# Reshaping a helical minibinder against a RelE/ParE family toxin

The starting design was a 67-residue minibinder that laid its first and third helices against a type II toxin-antitoxin system RelE/ParE family toxin from Azospirillaceae. All structures and binding outcomes here are computer predictions, not measurements.

Target sequence: MEVIFAPAAIADLIAIRNYIGHFNPAAARRMALRLRSATQSLADLPDRGRLRRDGARELVAVHPYVIVYDVTPPRVTILRVWHGAQNRP

Starting binder: SKITAYEVQNILFALFLAGKFGEEAKKLIKKFIKKAGDDEELKEYLEELLKIIEEAEKEEEEEEEEQ

Here is the predicted structure of the unmutated complex.
């Protein structure tokens, strides 16, 4: 299954890297690697995240960030990457 | 034969890991737009990504100037 980042999710990733990288570039790089690994896993395991009432899914594999995604076969679309304190279902 | 959104995202994520979203990322996106051919959905996606990177550069420049 193909994993695609929506433009809003790319903006979220840029903001995360810029925020963390301002204080700790190495931590920003490690966070990016963890986010890549978690989002790519959804190609094989699209049901990892919990299903929301609106039909989107949330994966909390990279604390404190929540990966919000949608599964529309043959595609998984990463919709947003939020800091957990901001995303309160 | 043509570049797919999946290939584009792999390259962009590699640039993200390297911390390089400046001129290198913009050059790659412009190249991908030319290679997209008649794939209007991919071109629109790439053009939106280019705008996001340009906006991020403006924010970094403004922060440096404020120092």
């Amino acid at each position: 299954m193909e994993v695609i980042f929506a433009p809003a999710a790319i903006a979220d990733l840029i903001a995360i890297r810029n925020y963390i990288g301002h204080f700790n570039p190495a931590a920003a790089r490690r966070m990016a690697l963890r986010l890549r690994s978690a989002t790519q896993s959804l190609a094989d395991l699209p049901d990892r995240g919990r299903l929301r009432r609106d039909g989107a899914r949330e994966l909390v594999a990279v604390h404190p960030y929540v990966i919000v995604y949608d599964v529309t076969p043959p595609r998984v679309t990463i919709l947003r990457v939020w800091h957990g304190a901001q995303n309160r279902p | 034969s043509k570049i797919t959104a999946y290939e584009v995202q792999n390259i962009l994520f590699a640039l993200f890991l390297a911390g390089k979203f400046g001129e290198e990322a913009k050059k790659l996106i412009k190249k991908f737009i030319k290679k997209a051919g008649d794939d209007e959905e991919l071109k629109e996606y790439l053009e939106e990504l280019l705008k996001i990177i340009e906006e991020a550069e403006k924010e970094e420049e403004e922060e440096e100037e404020e120092q």

On the binder's first helix, Tyr6 and Gln9 met the target's N-terminal strand, while Phe13, Phe16 and Leu17 lay against its helices. On the third, Tyr45, Glu48, Leu49 and Ile52 surrounded target Pro7. Each round made substitutions in the best design so far, called the parent.

## Round 1: Tyr6Phe/Phe13Ile

Binder Tyr6 rested on target Glu2, and Phe13 on target Phe5, Leu13 and Arg36. In predicted binding, the pair was neither a gain nor a loss, so the parent stayed. Ile13 lost target Leu13, but new contacts from binder Leu17 and Tyr45 may have compensated.

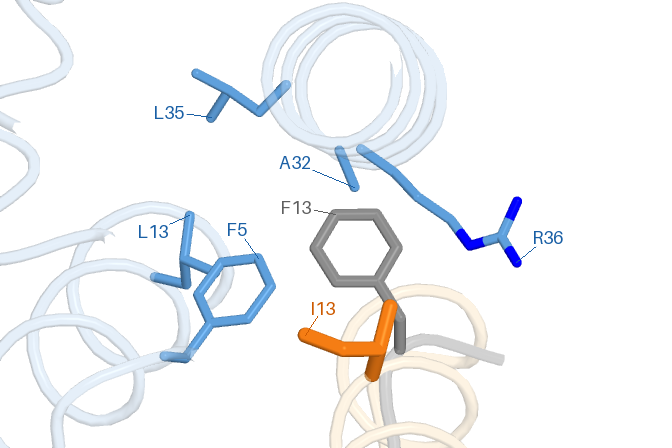
Phe13Ile, with the old side chain gray, the new one orange, and target residues including Phe5, Leu13 and Arg36 blue. The close-ups each come from a single predicted structure, whose polar contacts are dashed; only those that persist from model to model count as bonds in the text.

## Round 2: Leu17Trp/Gly19Tyr/Tyr45Met

Binder Leu17 touched target Ala32 and Leu33, loop residue Gly19 grazed target Arg17, and Tyr45 hydrogen-bonded to the backbone of target Phe5. Scoring placed the variant below the parent. It had no reliable pose, perhaps because of the added bulk or because methionine lacks tyrosine's hydroxyl.

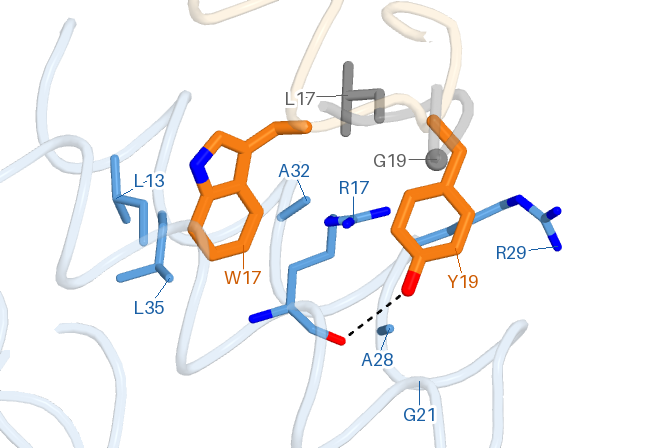
Leu17Trp/Gly19Tyr with target Leu13, Arg17, Arg29 and Ala32.

## Round 3: Phe16Trp/Glu48Asp/Leu49Gln

Binder Phe16 lay against target Leu13, Arg17 and Ala32, while Glu48 and Leu49 met target Pro7. After these substitutions, the target was predicted to be bound worse. The binder could not be placed with confidence; polar Gln49 may have suited the nonpolar surface poorly.

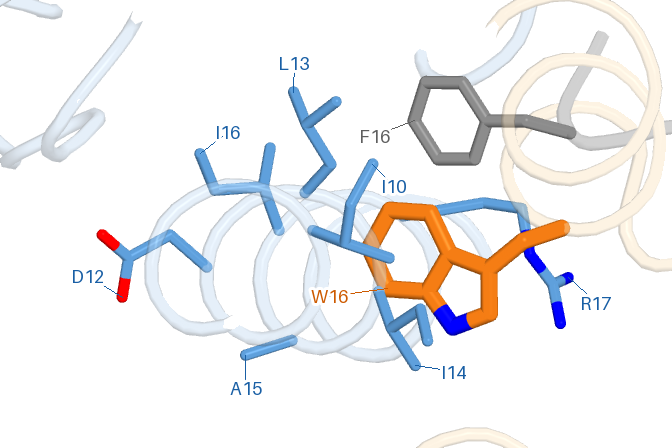
Phe16Trp laid onto the parent's pose, with target Leu13, Ile14 and Arg17.

## Round 4: Phe13His/Tyr45Gln/Leu49Ile

Binder Phe13 and Tyr45 both engaged target Phe5, and Leu49 covered target Pro7 and Ile10. Once they were replaced, the modelled interaction was undermined. No dependable pose emerged, possibly because two large aromatic residues had become smaller and more polar.

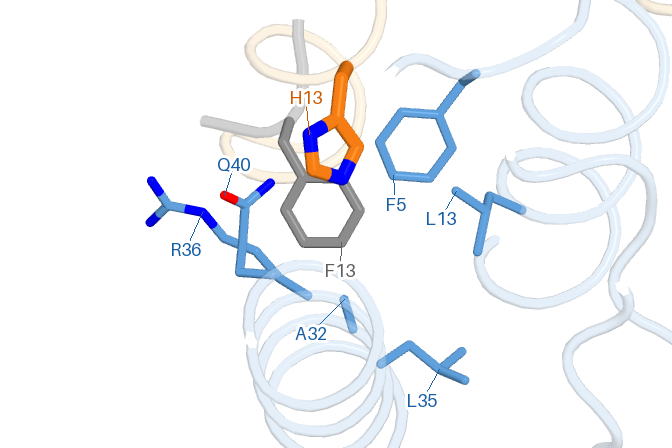
Phe13His with target Phe5, Leu13 and Arg36.

## Round 5: Gln9Phe/Phe13Ile/Tyr45Gln

Binder Gln9 and Tyr45 hydrogen-bonded to the backbone of target Phe5, a residue that binder Phe13 also touched. For predicted binding, this was a step backward, and the pose was uncertain. Since Ile13 had been tolerated earlier, suspicion fell on replacing the two hydrogen-bonding residues.

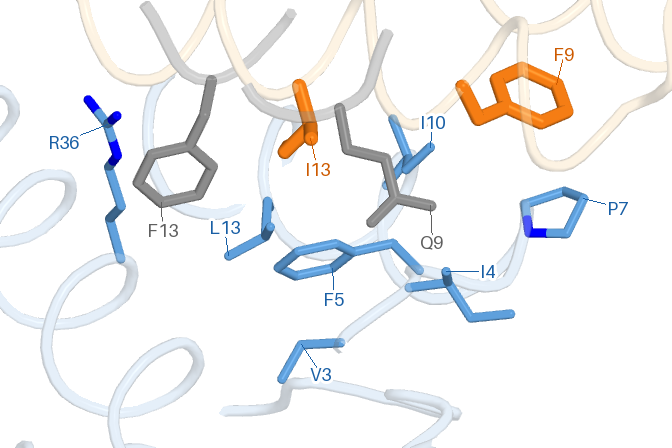
Gln9Phe/Phe13Ile with target Ile4, Phe5 and Leu13.

## Round 6: Phe16Val/Leu17Val/Glu41Lys

Binder Phe16 and Leu17 shared target Ala32, and Glu41, on the third helix, brushed target Arg75. The variant scored level with the parent and was not kept. Both valines hydrogen-bonded through their backbones to target Arg17, which may have offset their smaller size.

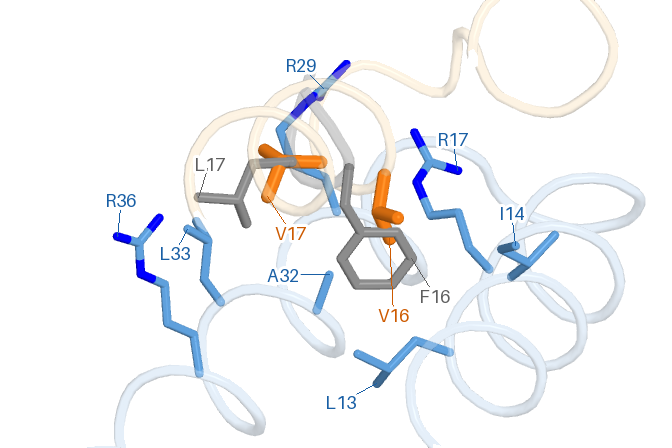
Phe16Val/Leu17Val with target Arg17, Ala32 and Leu33.

## Round 7: Tyr6Arg/Tyr45Ser

Binder Tyr6 touched target Glu2, and Tyr45 spanned target Phe5 and Pro7. With both replaced, the target was expected to be bound less well. There was no trustworthy pose, but serine was plausibly too short to reach tyrosine's hydrogen-bond partner.

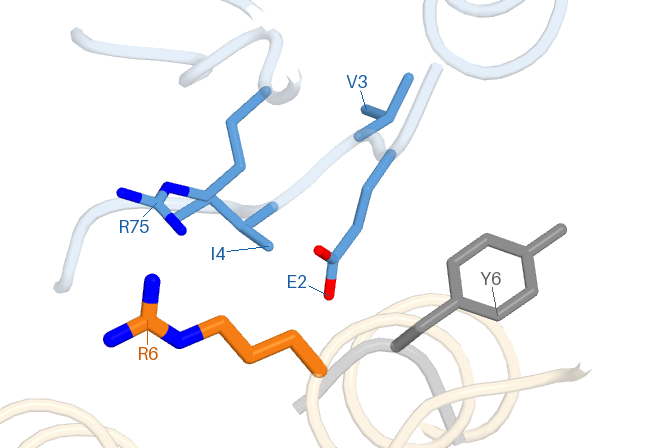
Tyr6Arg with target Glu2, Ile4 and Arg75.

## Round 8: Ala14Pro/Phe16Ile/Leu17Glu

In the binder's first helix, Ala14 had no lasting contact, Phe16 met target Leu13, Arg17 and Ala32, and Leu17 met target Ala32 and Leu33. The substitutions strengthened the predicted interaction, and this variant became the parent.

Glu17 kept leucine's contacts and added a salt bridge to target Arg36, while Ile16 settled on target Ile14. The backbone of binder residues 16 to 18 hydrogen-bonded to target Arg17, and binder Glu60 to target Asn18. Similar backbone bonds had come without a gain in round 6, making the salt bridge an attractive explanation, though it was not isolated.

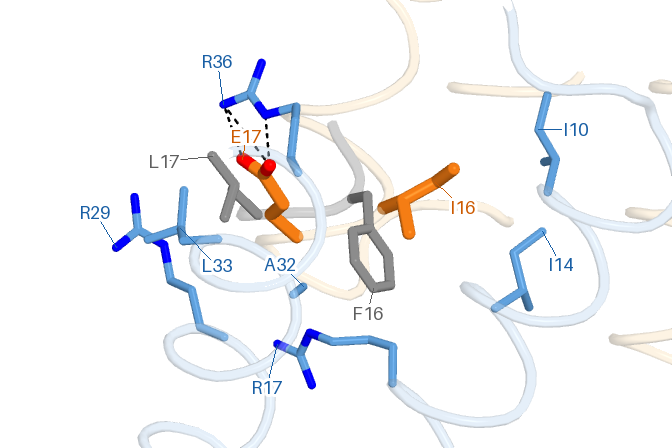
Phe16Ile/Leu17Glu with target Ile14, Arg17, Leu33 and Arg36.

## Round 9: Tyr6Lys/Glu63Leu

Binder Tyr6 now lay on target Glu2 and Ile4, and Glu63 skimmed target His22. Predicted binding neither rose nor fell, and the parent was retained. Lys6 touched target Glu2 without forming a salt bridge and Leu63 had no stable partner, suggesting that neither site contributed much.

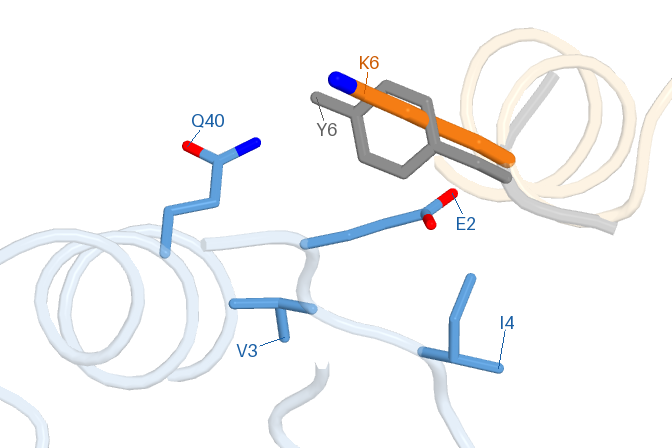
Tyr6Lys with target Glu2 and Ile4.

## Round 10: Glu17Lys/Leu49Met/Ile53Met

Binder Glu17 paired with target Arg36, Leu49 covered target Pro7 and Ile10, and Ile53 grazed target Ile14. The calculation ranked this variant beneath the parent. Both methionines made contact, but the salt bridge vanished, as did binder Glu60's bond to target Asn18. Placing a positive charge among the target's arginines was the likeliest cost.

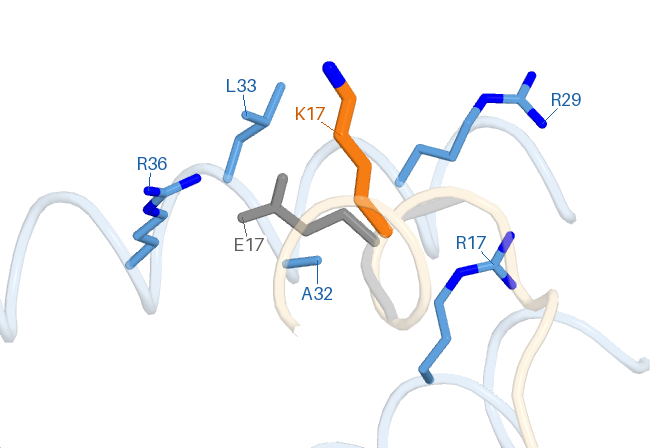
Glu17Lys with target Arg17, Arg29 and Arg36.

## Round 11: Phe21Met/Glu48Gln/Glu60Lys

Binder loop residue Phe21 touched target Ile14, Arg17 and Asn18, Glu48 met target Pro7, and Glu60 bonded to target Asn18. Following these changes, the target was predicted to be bound better, and all three were carried forward.

Met21 kept only target Ile14, Gln48 stayed on target Pro7, and Lys60 lost the hydrogen bond. Binder Ile16 gained target Leu13, perhaps reflecting a closer fit, but the contacts did not clearly explain the gain.

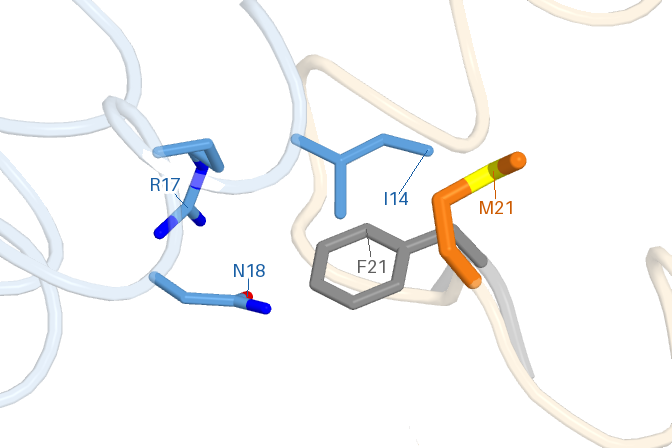
Phe21Met with target Ile14, Arg17 and Asn18.

## Round 12: Glu17Tyr/Tyr45Met/Leu49Tyr

Binder Glu17 held target Arg36, Tyr45 bonded to target Phe5, and Leu49 sat on target Pro7 and Ile10. With these substitutions made, the modelled interaction was severely undermined. No reliable pose remained, probably because the salt-bridging charge and the hydroxyl at position 45 were removed together; Tyr49 may also have been too bulky.

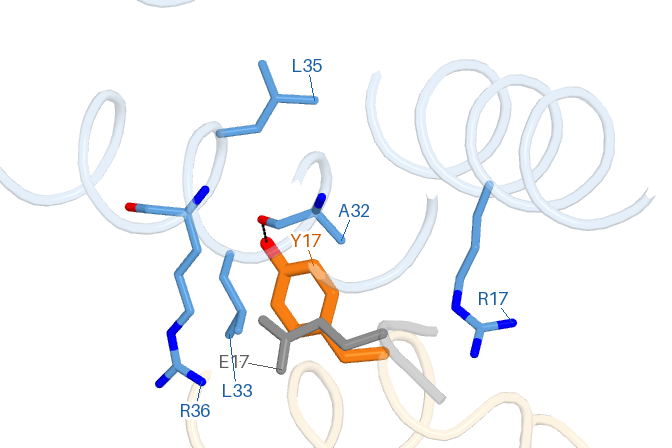
Glu17Tyr with target Arg17, Leu33 and Arg36.

## Round 13: Ala5Lys/Tyr6Leu

Early in the binder's first helix, Ala5 just reached target Ile4, and Tyr6 touched target Glu2 and Ile4. In predicted binding, the pair was an improvement and gave the next parent. Both new side chains rested on target Ile4. Their hydrocarbon portions may have covered it well enough to outweigh Lys5's nearness to the like-charged target Arg75.

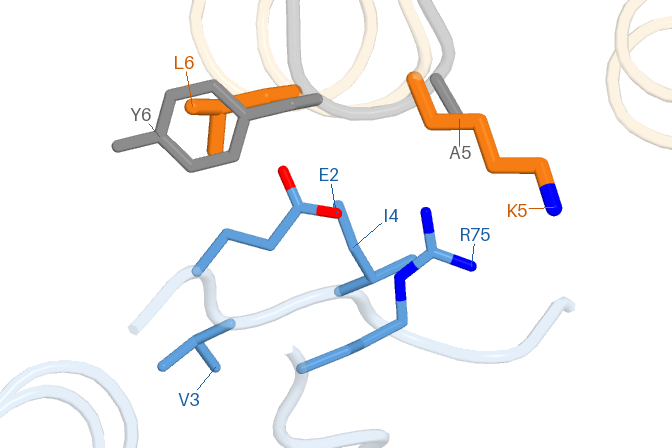
Ala5Lys/Tyr6Leu with target Glu2, Ile4 and Arg75.

## Round 14: Gln9Pro/Phe13Asp/Tyr45Val

Binder Gln9 bonded to the backbone of target Val3 and Phe5, Tyr45 also bonded to the latter, and Phe13 touched target Phe5 and Arg36. Scoring put the variant far below the parent, with no credible pose. Proline and valine cannot make those side-chain hydrogen bonds, and aspartate probably brought charge onto a largely nonpolar patch.

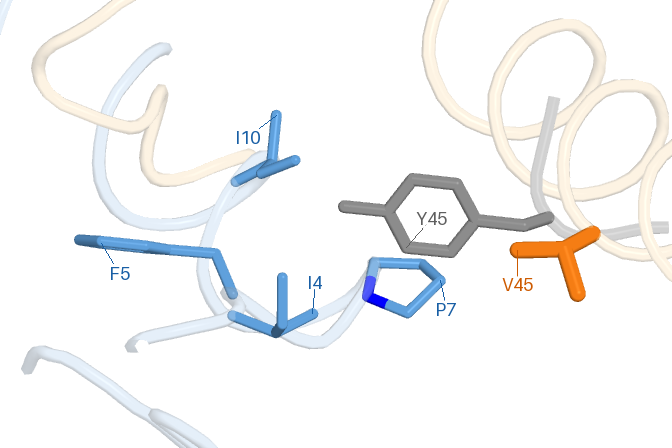
Tyr45Val laid onto the parent's pose, with target Phe5 and Pro7.

## Round 15: Asn10Gln/Gln48Asp

Binder Asn10 brushed target Arg36, and Gln48 leaned on target Pro7. The variant was expected to bind about as well as the parent, which stayed. Gln10 had no lasting contact and binder Ile16 lost its backbone bond, but Asp48 still reached target Pro7, suggesting that a shorter side chain sufficed there.

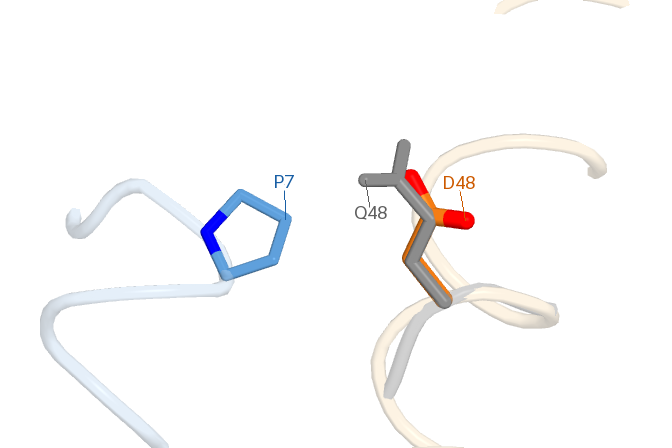
Gln48Asp with target Pro7.

## Round 16: Leu6Gln/Glu7Asp/Glu66Asn

Binder Leu6 rested on target Ile4, whereas Glu7 and Glu66 had no regular target partner. Once these were changed, the computed interaction was strengthened, and the variant became the parent. Gln6 only skimmed the target strand, and Asp7 and Asn66 stayed off the interface. Binder Glu17 gained packing against target Arg36, but the cause of the improvement was unclear.

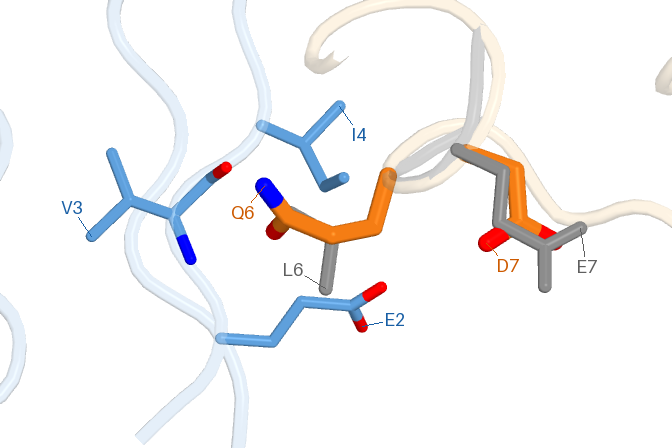
Leu6Gln/Glu7Asp with target Glu2, Val3 and Ile4.

## Round 17: Ile11Glu/Glu44Lys

Neither Ile11, on the binder's first helix, nor Glu44, on its third, consistently touched the target. For predicted binding, the pair was a step forward and was kept. The new residues also lay outside the interface, while binder Phe13 gained target Ile10 and binder Glu17 lost its extra packing. Any benefit was presumably indirect.

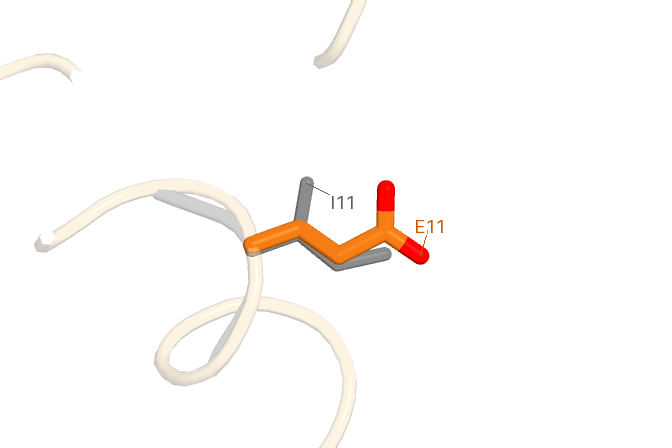
Ile11Glu, with no target residue near enough to be drawn.

## Round 18: Gln6Leu/Asn10Glu/Lys31Arg

Binder Gln6 lightly touched the target strand, while Asn10 and second-helix Lys31 had no steady contacts. The variant scored even with the parent and was set aside. Leu6 lay on target Glu2 and Ile4, but binder Phe13 lost target Leu13, possibly an equal trade.

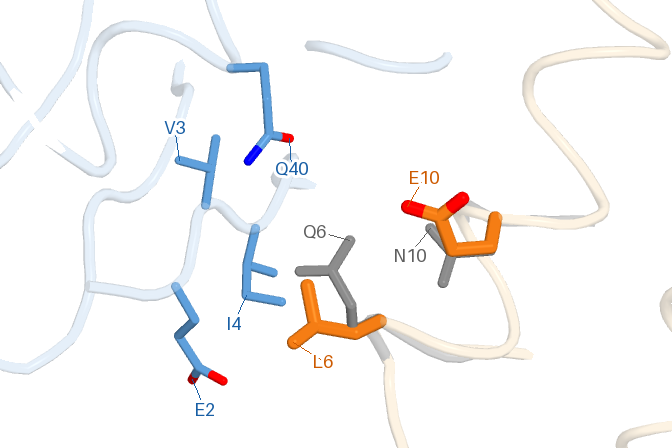
Gln6Leu/Asn10Glu with target Glu2, Ile4 and Gln40.

## Round 19: Gln9Asn/Glu17Phe/Ile52Val

Binder Gln9 bonded to target Val3 and Phe5, Glu17 paired with target Arg36, and Ile52 touched target Pro7 and Ala11. After these substitutions, the target was predicted to be bound worse than by the parent. The shorter Asn9 lost target Val3 and Ile4, and Phe17 could not form the salt bridge. These losses apparently outweighed new contacts, including that of Val52 with target Ile10.

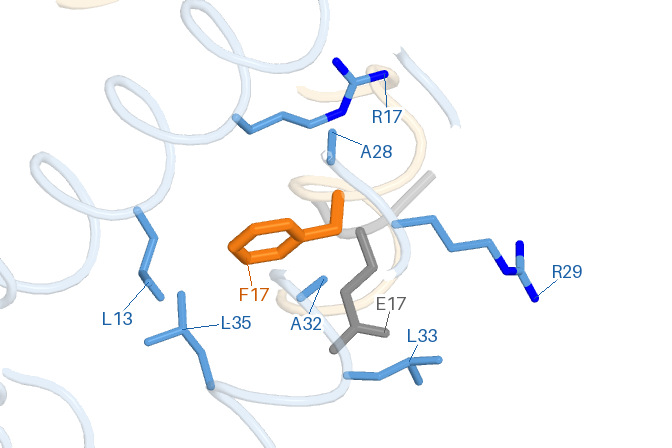
Glu17Phe with target Leu13, Arg17 and Ala32.

## The final design and what the target favors

The best design came from round 17 and was predicted to bind far better than the start. It carried Ala5Lys/Tyr6Gln/Glu7Asp/Ile11Glu/Ala14Pro/Phe16Ile/Leu17Glu/Phe21Met/Glu44Lys/Glu48Gln/Glu60Lys/Glu66Asn.

Final binder: SKITKQDVQNELFPLIEAGKMGEEAKKLIKKFIKKAGDDEELKKYLEQLLKIIEEAEKEKEEEEENQ

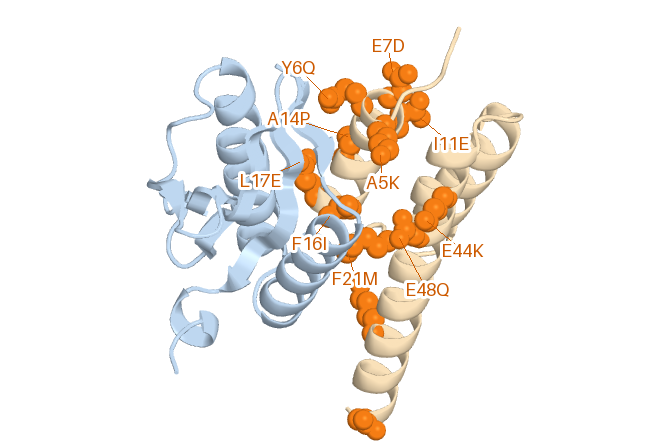
The final complex, with the target pale blue, the binder pale orange and side chains that differ from the start as orange spheres.

The predictions favored a binder that hydrogen-bonded to the target strand's backbone through Gln9 and Tyr45. Every variant lacking either fared worse, although neither was changed alone. They also favored nonpolar side chains at binder positions 12, 13, 16, 21, 49 and 52, covering target Phe5, Pro7, Ile10, Ala11, Leu13 and Ile14. Positions 13, 16 and 21 did not have to be aromatic. At binder position 17, the preferred residue was a glutamate reaching target Arg36, with the surrounding backbone bonded to target Arg17.

Binder positions 6, 10 and 48 accepted more than one side chain. The changes to avoid, judging from combined substitutions, were replacing Gln9 or Tyr45, putting polar residues at 13 or 49, and trading Glu17 for a positive or aromatic side chain.